Edits to an antibody Fv modelled against a bacterial DUF4926 domain-containing protein

Target sequence: MSIKEHDCVVLTADLPKEGLKAGDVGTVVHIHGGGVAYEIEFMTFAGKTIAVATVEASDVRPVGERDVSHVRELASAFAGSRCSF

Starting Fv: VH: QVQLVQSGAEVKKPGASVKVSCKASGYTFTNSDIHWVRQAPGQGLEWMGTIYPGSGNTNYAQKFQGRVSMTRDTSTSTVYMELSSLRYEDTAVYYCARDKTGYDSDGTYIDYPAFAYWGQGTLVTVSS VL: QSVLTQPASVSGSPGQSITISCTGTSSDVRYLNFLSWYQQHPGKAPKLMIYEVSKRPSGVSSRFSGSKSGNTASLTISGLQAEDEADYYCFSFLSTKYQVFGGGTKLTVL

Predicted starting complex, target first:
Amino acid sequence: MSIKEHDCVVLTADLPKEGLKAGDVGTVVHIHGGGVAYEIEFMTFAGKTIAVATVEASDVRPVGERDVSHVRELASAFAGSRCSF
Amino acid sequence: QVQLVQSGAEVKKPGASVKVSCKASGYTFTNSDIHWVRQAPGQGLEWMGTIYPGSGNTNYAQKFQGRVSMTRDTSTSTVYMELSSLRYEDTAVYYCARDKTGYDSDGTYIDYPAFAYWGQGTLVTVSS
Amino acid sequence: QSVLTQPASVSGSPGQSITISCTGTSSDVRYLNFLSWYQQHPGKAPKLMIYEVSKRPSGVSSRFSGSKSGNTASLTISGLQAEDEADYYCFSFLSTKYQVFGGGTKLTVL
């Protein structure tokens, strides 16, 4: 199954430079090289963009029909102001 | 009509820097990668790197890492390639090229690594 | 050194078919699925002839075709014409940090 622009995808590897971990979900905003890599926007649930990263295809998968949402709080070194929700 | 128009030829001395511009028109600037490719006289094509204007993220060939910087200005739809610490072997024609992207006539989205659109080329001569 | 290897030159007579090869050295041949071919006449920018191994853009003659077998992609030009005399390059997107042209092939039409 091919990943398309605007698809939700799941990291299968950590992106330490961006403070992101395997299991984090982002949205594809651009496809590089016909699917060799993707430009992915990662946001908090409050809508704050954490990063826009170029991710190799081998380091993502599509969101599956058996995936359940899960919350991971960012480490304080990268945290900005957050909603109190 | 997709068009990539580059800045004019330059003559530089060894050790200097050069900055070449590539102005894009005829498409949504932030939707496609722009690549820089050079060709030394009598030689083949050499990929230098890519910028995605939507994010500004860049990826450079290892050979140029540390000497090349690619930037963009979304307000003018222009990308820039700057090559520093110039050497005689950097004498080449420098091209910008756009990846082919978009929907075909039946609405199918296609994004593939093909350079359908090229700038006219910019000759950079490194000479003392 | 390029990981995409092309012969330095090929030649043919008008009306013949010729084939230009582009052979990868990577064990993962899936990146060849996005291989493209470019024609370049002297003093001009390259022109896209084939993309995604075998697809032809609008405006490119059906005399040009592309294929792949194993670790080798091929550009075939049928009905060779004088105007086909040019340099030909293959290109592939191996990864975000490694995108590469083949070394180029000079086609001479005798």
């Amino acid at each position: 199954m091919s990943i398309k622009e605007h698809d939700c995808v799941v990291l299968t590897a950590d992106l330490p430079k961006e403070g992101l971990k395997a299991g984090d979900v982002g949205t594809v905003v651009h496809i590089h090289g016909g699917g060799v890599a993707y430009e992915i926007e990662f946001m908090t649930f409050a809508g704050k963009t954490i990063a826009v990263a170029t991710v190799e295809a081998s380091d993502v998968r599509p969101v599956g029909e058996r995936d359940v949402s899960h919350v991971r709080e960012l480490a304080s070194a990268f945290a900005g102001s957050r909603c109190s929700f | 009509q997709v068009q990539l128009v580059q800045s004019g030829a330059e003559v530089k001395k060894p050790g200097a820097s050069v900055k070449v511009s590539c102005k894009a028109s005829g498409y949504t600037f932030t939707n496609s990668d722009i690549h820089w490719v050079r060709q030394a006289p009598g030689q083949g094509l050499e990929w230098m790197g890519t910028i995605y204007p939507g994010s500004g993220n860049t990826n450079y060939a290892q050979k140029f890492q540390g000497r090349v910087s690619m930037t963009r200005d979304t307000s003018t739809s222009t990308v820039y390639m700057e090559l520093s610490s110039l050497r005689y072997e950097d004498t080449a024609v420098y091209y910008c090229a756009r990846d082919k992207t978009g929907y075909d006539s039946d609405g199918t989205y296609i994004d593939y690594p093909a350079f359908a659109y090229w700038g006219q080329g910019t000759l950079v001569t490194v000479s003392s | 050194q390029s990981v995409l290897t092309q012969p330095a030159s090929v030649s043919g007579s008008p009306g013949q078919s010729i084939t230009i090869s582009c052979t990868g050295t990577s064990s993962d041949v899936r990146y060849l699925n996005f291989l493209s071919w470019y024609q370049q006449h002297p003093g001009k920018a390259p022109k896209l002839m084939i993309y995604e191994v075998s697809k032809r853009p609008s405006g490119v003659s059906s005399r040009f075709s592309g294929s792949k077998s194993g670790n080798t992609a091929s550009l075939t030009i049928s009905g060779l014409q004088a105007e086909d005399e040019a340099d030909y390059y293959c290109f592939s997107f191996l990864s975000t940090k490694y995108q590469v042209f083949g070394g180029g092939t000079k086609l001479t039409v005798l």

The starting Fv sits on the target strands bearing His30, His32, Val36, Glu39, Val52 and Glu56, and on the loop at Gly33 and Gly34. Its heavy chain meets the histidines, Glu39, Val52 and the loop, while its light chain lies over His32, the loop, Val36 and Glu56. All structures and binding outcomes here are computed, and none is measured.

Heavy- and light-chain residues carry the prefixes H: and L:, and unprefixed residues belong to the target. Numbering runs sequentially along each chain, not by an antibody scheme. Each step is made on, and compared with, the best design so far, called the incumbent.

Step 1. H:Asp111→Phe alters a CDR-H3 residue whose backbone hydrogen-bonds to that of Gly34. The edit is predicted to be harmful and is dropped. The variant has no reliable pose. A backbone bond needs no particular side chain, so the aspartate may matter indirectly, by shaping the loop.

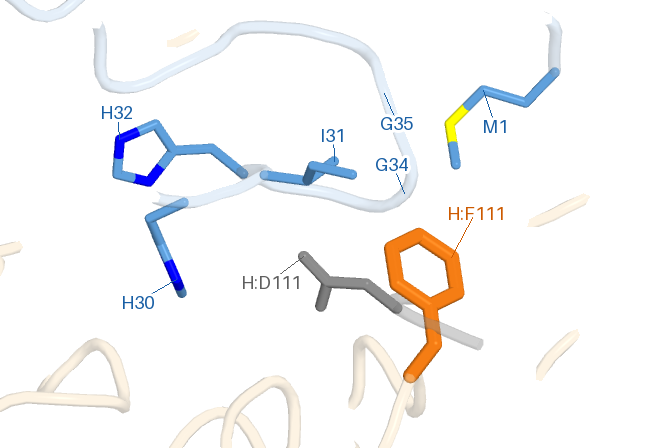
H:Asp111→Phe near His30, Ile31, His32 and Gly34, with the old side chain gray, the new one orange and target residues blue. Throughout, dashed lines are the polar contacts of just the one model drawn; a bond that most other predictions lack is treated as absent in the text.

Step 2. H:Asn59→Asp/H:Tyr109→Phe/H:Asp111→Glu changes, respectively, a residue grazing Thr54, one without steady target contact, and the partner of Gly34. The set is predicted to be severely damaging and is discarded. No dependable pose emerges, and although each edit looks conservative, their effects cannot be separated.

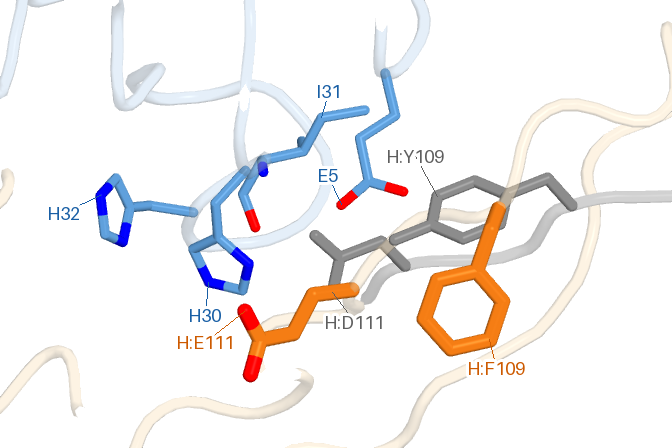
H:Asp111→Glu and H:Tyr109→Phe laid onto the incumbent's pose, with Glu5, His30, Ile31 and His32.

Step 3. L:Leu94→Thr replaces a CDR-L3 residue that only brushes Val36. This is predicted to be harmful, so leucine stays. The model cannot place the variant with confidence. So faint a contact does not explain the result, though the leucine might support its own loop.

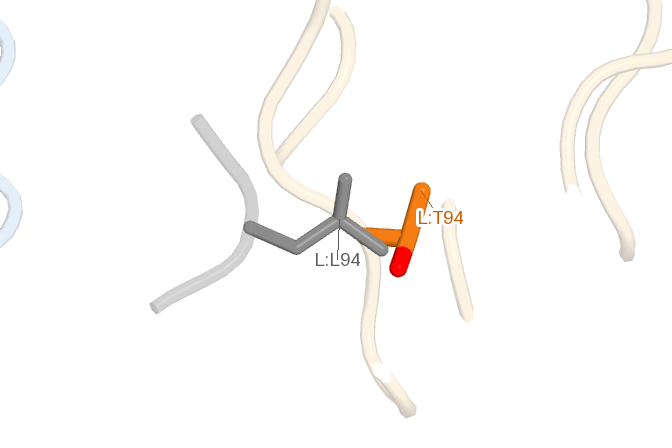
L:Leu94→Thr laid onto the incumbent's pose, with no target residue close enough to draw.

Step 4. H:Ser32→Asn/H:Asp33→Thr/H:Tyr52→Met acts around the target histidines. The serine skims His30, the aspartate hydrogen-bonds to His30 and His32, and the tyrosine rests against both and Glu39. The combination is predicted to be damaging and is not kept. Its pose is uncertain. Losing the carboxylate or the ring could be responsible, but neither loss is isolated.

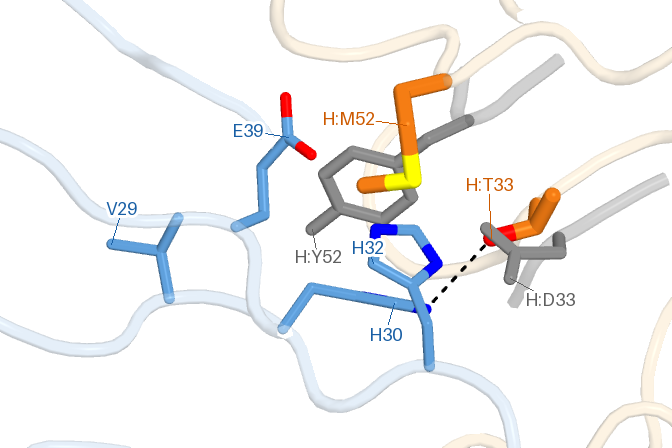
H:Tyr52→Met and H:Asp33→Thr with Val29, His30, His32 and Glu39.

Step 5. L:Thr96→Ser removes a methyl group from a CDR-L3 residue that lies against Glu56 and hydrogen-bonds to it through both backbone and side chain. The edit is predicted to be tolerated, with no real gain, and the incumbent stands. Serine keeps both bonds but not the packing, and the bond from H:Asp111 to Gly34 disappears. With a hydroxyl still present, the methyl seems to matter little.

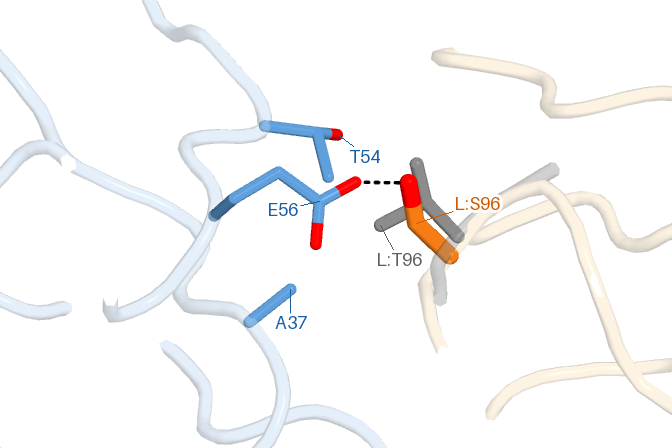
L:Thr96→Ser with Ala37, Thr54 and Glu56.

Step 6. H:Tyr52→Asp exchanges the CDR-H2 ring lying across His30, His32 and Glu39 for a short acid. It is predicted to be very harmful and is rejected. No credible pose is found. Aspartate probably covers too little of the histidines and brings a repelling charge toward Glu39.

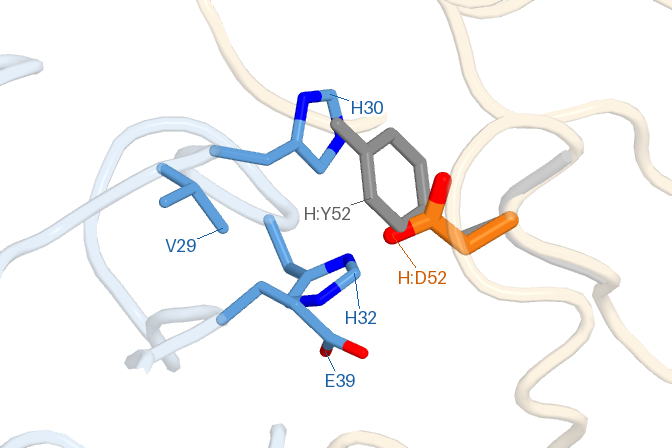
H:Tyr52→Asp laid onto the incumbent's pose, with Val29, His30, His32 and Glu39.

Step 7. H:Pro113→Lys changes the CDR-H3 residue that sits against Gly33. Proline is retained, as the edit is predicted to be damaging. The variant lacks a trustworthy pose. A glycine loop offers no charged partner, so lysine may suit it less well than a nonpolar side chain.

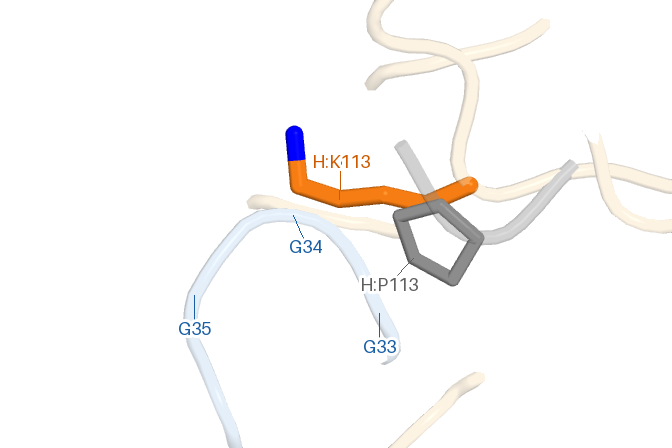
H:Pro113→Lys with Gly33, Gly34 and Gly35.

Step 8. H:Asp33→Tyr replaces the CDR-H1 residue that hydrogen-bonds to both His30 and His32. The change is predicted to be severely harmful and goes no further. The complex cannot be modelled confidently. A compact carboxylate can engage two imidazoles at once, which a large neutral ring probably cannot.

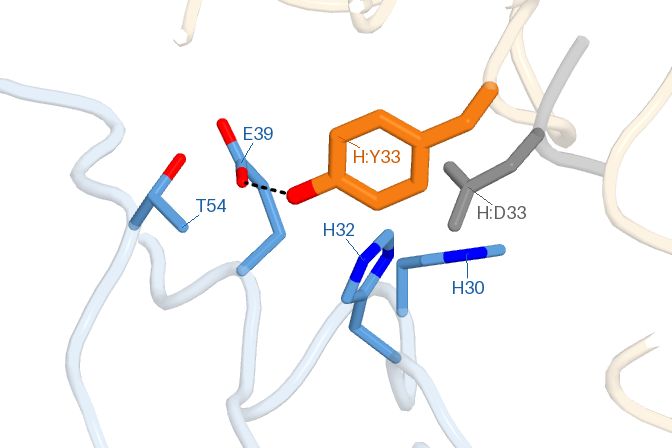
H:Asp33→Tyr with His30, His32, Glu39 and Thr54.

Step 9. L:Thr96→Val puts a methyl in place of the hydroxyl that bonds to Glu56. This edit is predicted to be helpful, and the variant becomes the incumbent. Valine packs against His32 and Thr54 instead of bonding to Glu56. H:Pro113 gains contact with Gly34, while H:Asp111 loses its bond there. Since serine keeps the hydroxyl without benefit, nonpolar packing appears to be worth more here than the polar contact.

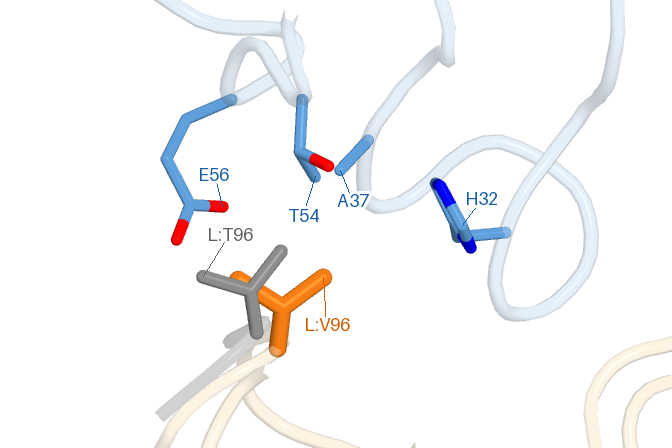
L:Thr96→Val with His32, Ala37, Thr54 and Glu56.

Step 10. H:Ser32→His/H:Pro113→Leu/L:Phe93→Tyr alters the serine skimming His30, the proline against Gly33 and Gly34, and the phenylalanine against Gly33 and Val36. The trio is predicted to be advantageous, and all three edits are carried forward. The pose shifts. H:His32 still only grazes His30, H:Leu113 rests on Gly33, and L:Tyr93 keeps Val36 while adding a hydrogen bond to Glu56, against which L:Val96 now packs.

In exchange, H:Asn31 loses its backbone bond to His30, H:Asp33 its packing on His30 and H:Ser55 its packing on Val52, and L:Lys97 nears the like-charged Lys17. The tyrosine's new bond is a plausible source of the gain, but no edit is tested alone.

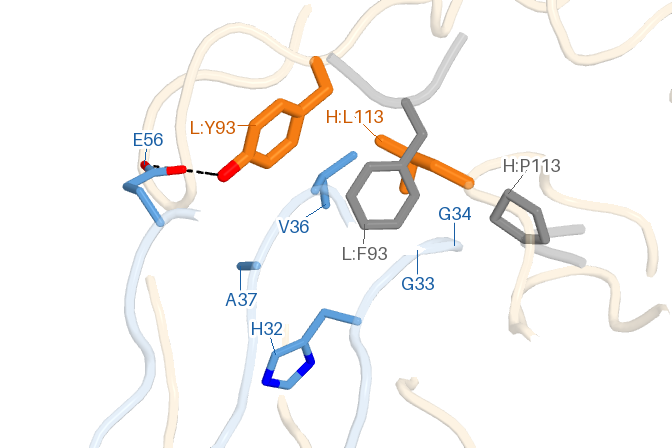
L:Phe93→Tyr and H:Pro113→Leu with His32, Gly33, Gly34, Val36, Ala37 and Glu56.

Step 11. H:Tyr52→Ala/L:Tyr93→Gly/L:Val96→Glu removes the ring over His30, His32 and Glu39, the ring touching Val36 and Glu56, and the valine beside Glu56. The set is predicted to be highly damaging and is abandoned. No convincing pose remains. Lost aromatic surface and an acid placed next to Glu56 could each contribute.

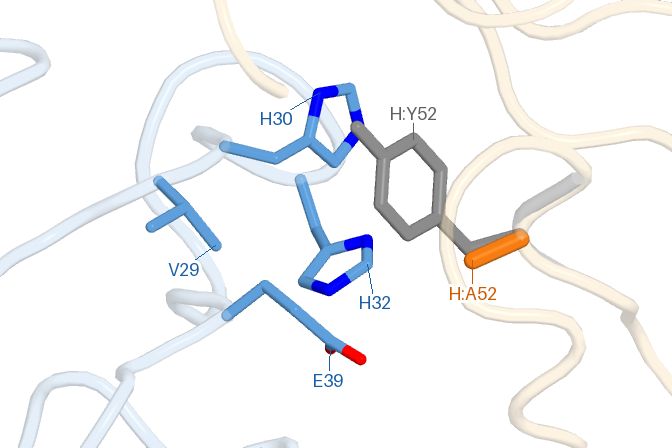
H:Tyr52→Ala laid onto the incumbent's pose, with Val29, His30, His32 and Glu39.

Step 12. H:Asp33→Asn substitutes an amide for the carboxylate that bonds to His30 and His32 and packs against the latter. The edit is predicted to be very harmful, and aspartate stays. The variant has no well-defined pose. Asparagine is nearly the same size, so the position likely needs the negative charge or both acceptor oxygens, which tyrosine also lacks.

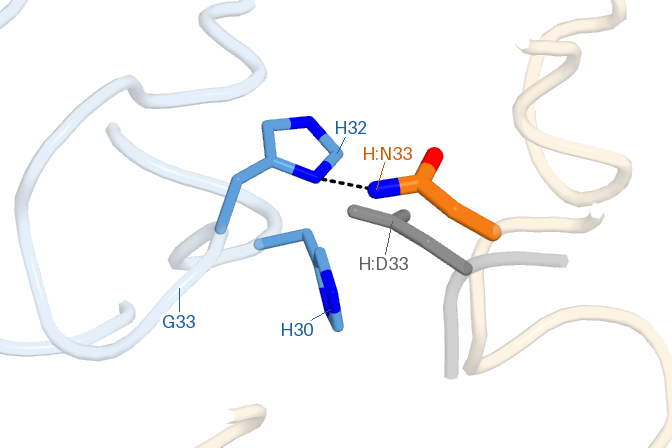
H:Asp33→Asn with His30, His32 and Gly33.

Step 13. H:Ser55→His enlarges a CDR-H2 residue that touches Glu39 and hydrogen-bonds to it. It is predicted to be harmful and is set aside. The histidine lies against Val29 and Val52 instead, while H:Asn59 gains a hydrogen bond to Thr54 and L:Val96 packs on that same threonine. These additions apparently do not repay the loss of a small donor to Glu39.

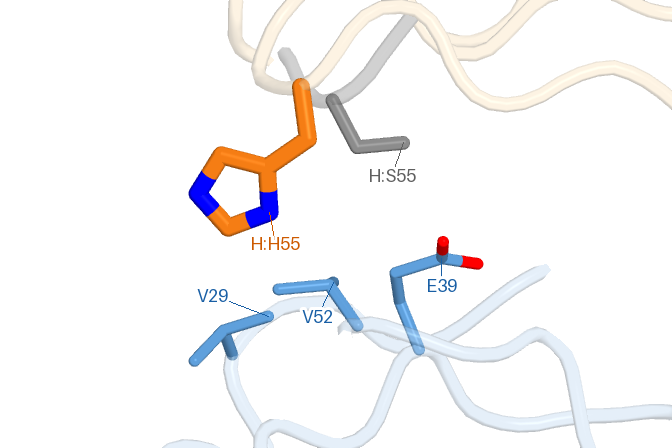
H:Ser55→His with Val29, Glu39 and Val52.

Step 14. H:Thr108→Asp changes a CDR-H3 residue in only marginal contact with Lys4. The edit is predicted to be advantageous and enters the incumbent. The aspartate packs against Lys4 and forms a salt bridge with it, H:Asp104 and H:Asp106 also bridge to that lysine, and H:Asn31 recovers its backbone bond to His30. The extra charge probably draws an already acidic loop onto the lysine.

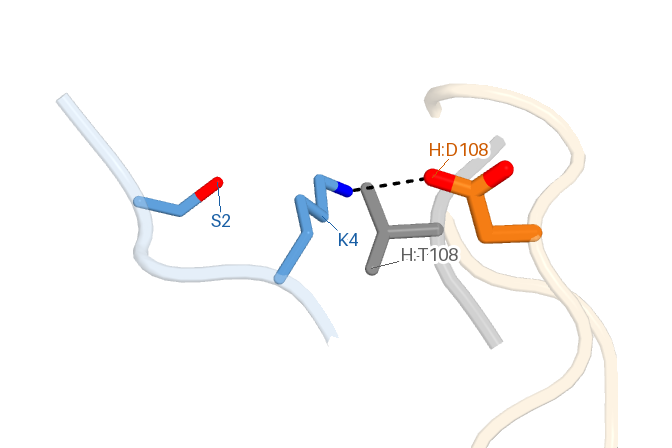
H:Thr108→Asp with Ser2 and Lys4.

Step 15. H:Ser55→Arg/H:Asp108→Leu/L:Tyr93→Gln replaces the partners of Glu39, of Lys4, and of Val36 and Glu56, respectively. Together the edits are predicted to be severely damaging, and none is kept. The pose is unreliable. Leucine cannot form the salt bridge, arginine may be too bulky and glutamine lacks the ring, but their shares are unknown.

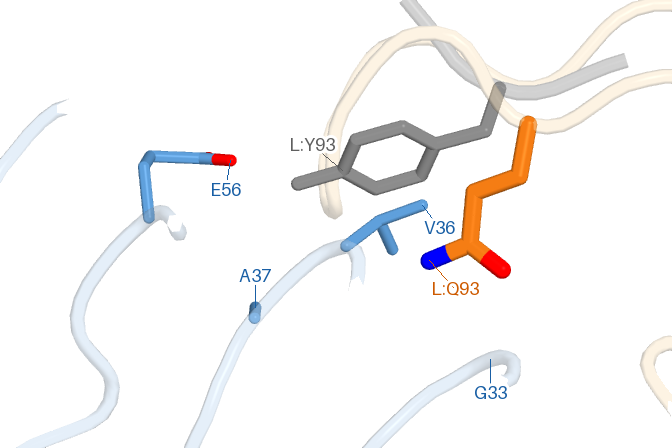
L:Tyr93→Gln with Gly33, Val36, Ala37 and Glu56.

Step 16. H:Asp33→His/H:Asn57→Arg/L:Tyr93→Val alters the aspartate bonded to both histidines, the asparagine bonded to Glu39 and the Val52 backbone, and the tyrosine at Val36 and Glu56. The combination is predicted to be strongly harmful and is dropped. No pose is modelled with confidence. Given steps 8 and 12, losing H:Asp33 may suffice, so little can be inferred about the other edits.

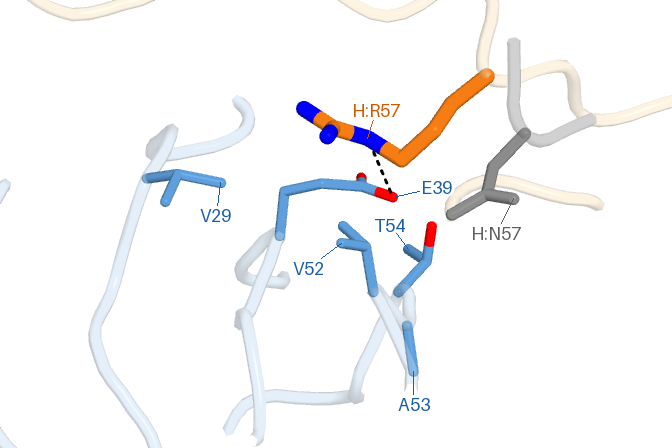
H:Asn57→Arg with Val29, Glu39, Val52, Ala53 and Thr54.

Step 17. H:Ile110→Val shortens a CDR-H3 residue with no steady target contact. The edit is predicted to be harmless but no improvement, so isoleucine remains. Valine makes no steady contact either, which likely explains the indifference.

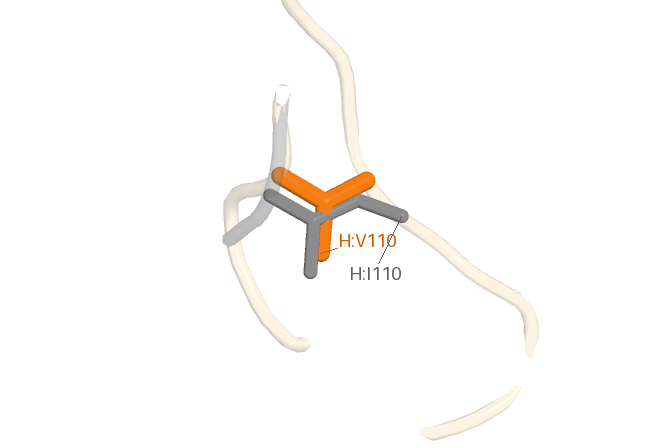
H:Ile110→Val, with no target residue near enough to be shown.

The best design is that of step 14, which carries H:Ser32→His/H:Thr108→Asp/H:Pro113→Leu/L:Phe93→Tyr/L:Thr96→Val. It is predicted to bind far better than the starting Fv, although the modelled interface is only moderately confident.

Final Fv: VH: QVQLVQSGAEVKKPGASVKVSCKASGYTFTNHDIHWVRQAPGQGLEWMGTIYPGSGNTNYAQKFQGRVSMTRDTSTSTVYMELSSLRYEDTAVYYCARDKTGYDSDGDYIDYLAFAYWGQGTLVTVSS VL: QSVLTQPASVSGSPGQSITISCTGTSSDVRYLNFLSWYQQHPGKAPKLMIYEVSKRPSGVSSRFSGSKSGNTASLTISGLQAEDEADYYCFSYLSVKYQVFGGGTKLTVL

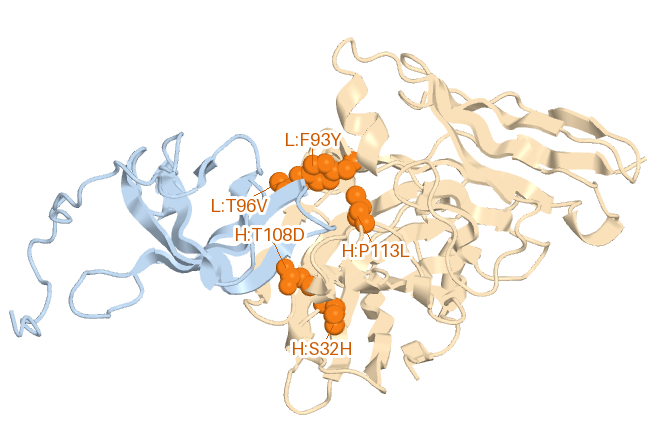
The final complex, with the target pale blue, the binder pale orange and side chains that differ from the start as orange spheres.

The predictions favor a binder that meets His30 and His32 with a compact carboxylate at H:33 and an aromatic ring at H:52. They favor small polar donors to Glu39, as supplied by H:Ser55 and H:Asn57, and aspartates at H:104, H:106 and H:108 around Lys4. In the light chain they favor a small nonpolar residue at L:96 and a ring at L:93 against Val36. Tyrosine there also reaches Glu56, but like the leucine at H:113 against Gly33, it is supported only as part of a combination.

The predictions argue against neutralizing H:Asp33, even to asparagine, and against an acid at H:52, a bulky residue at H:55 or a lysine at H:113. They also favor leaving H:Asp111 and L:Leu94 in place, although the side-chain contacts of these residues do not show why.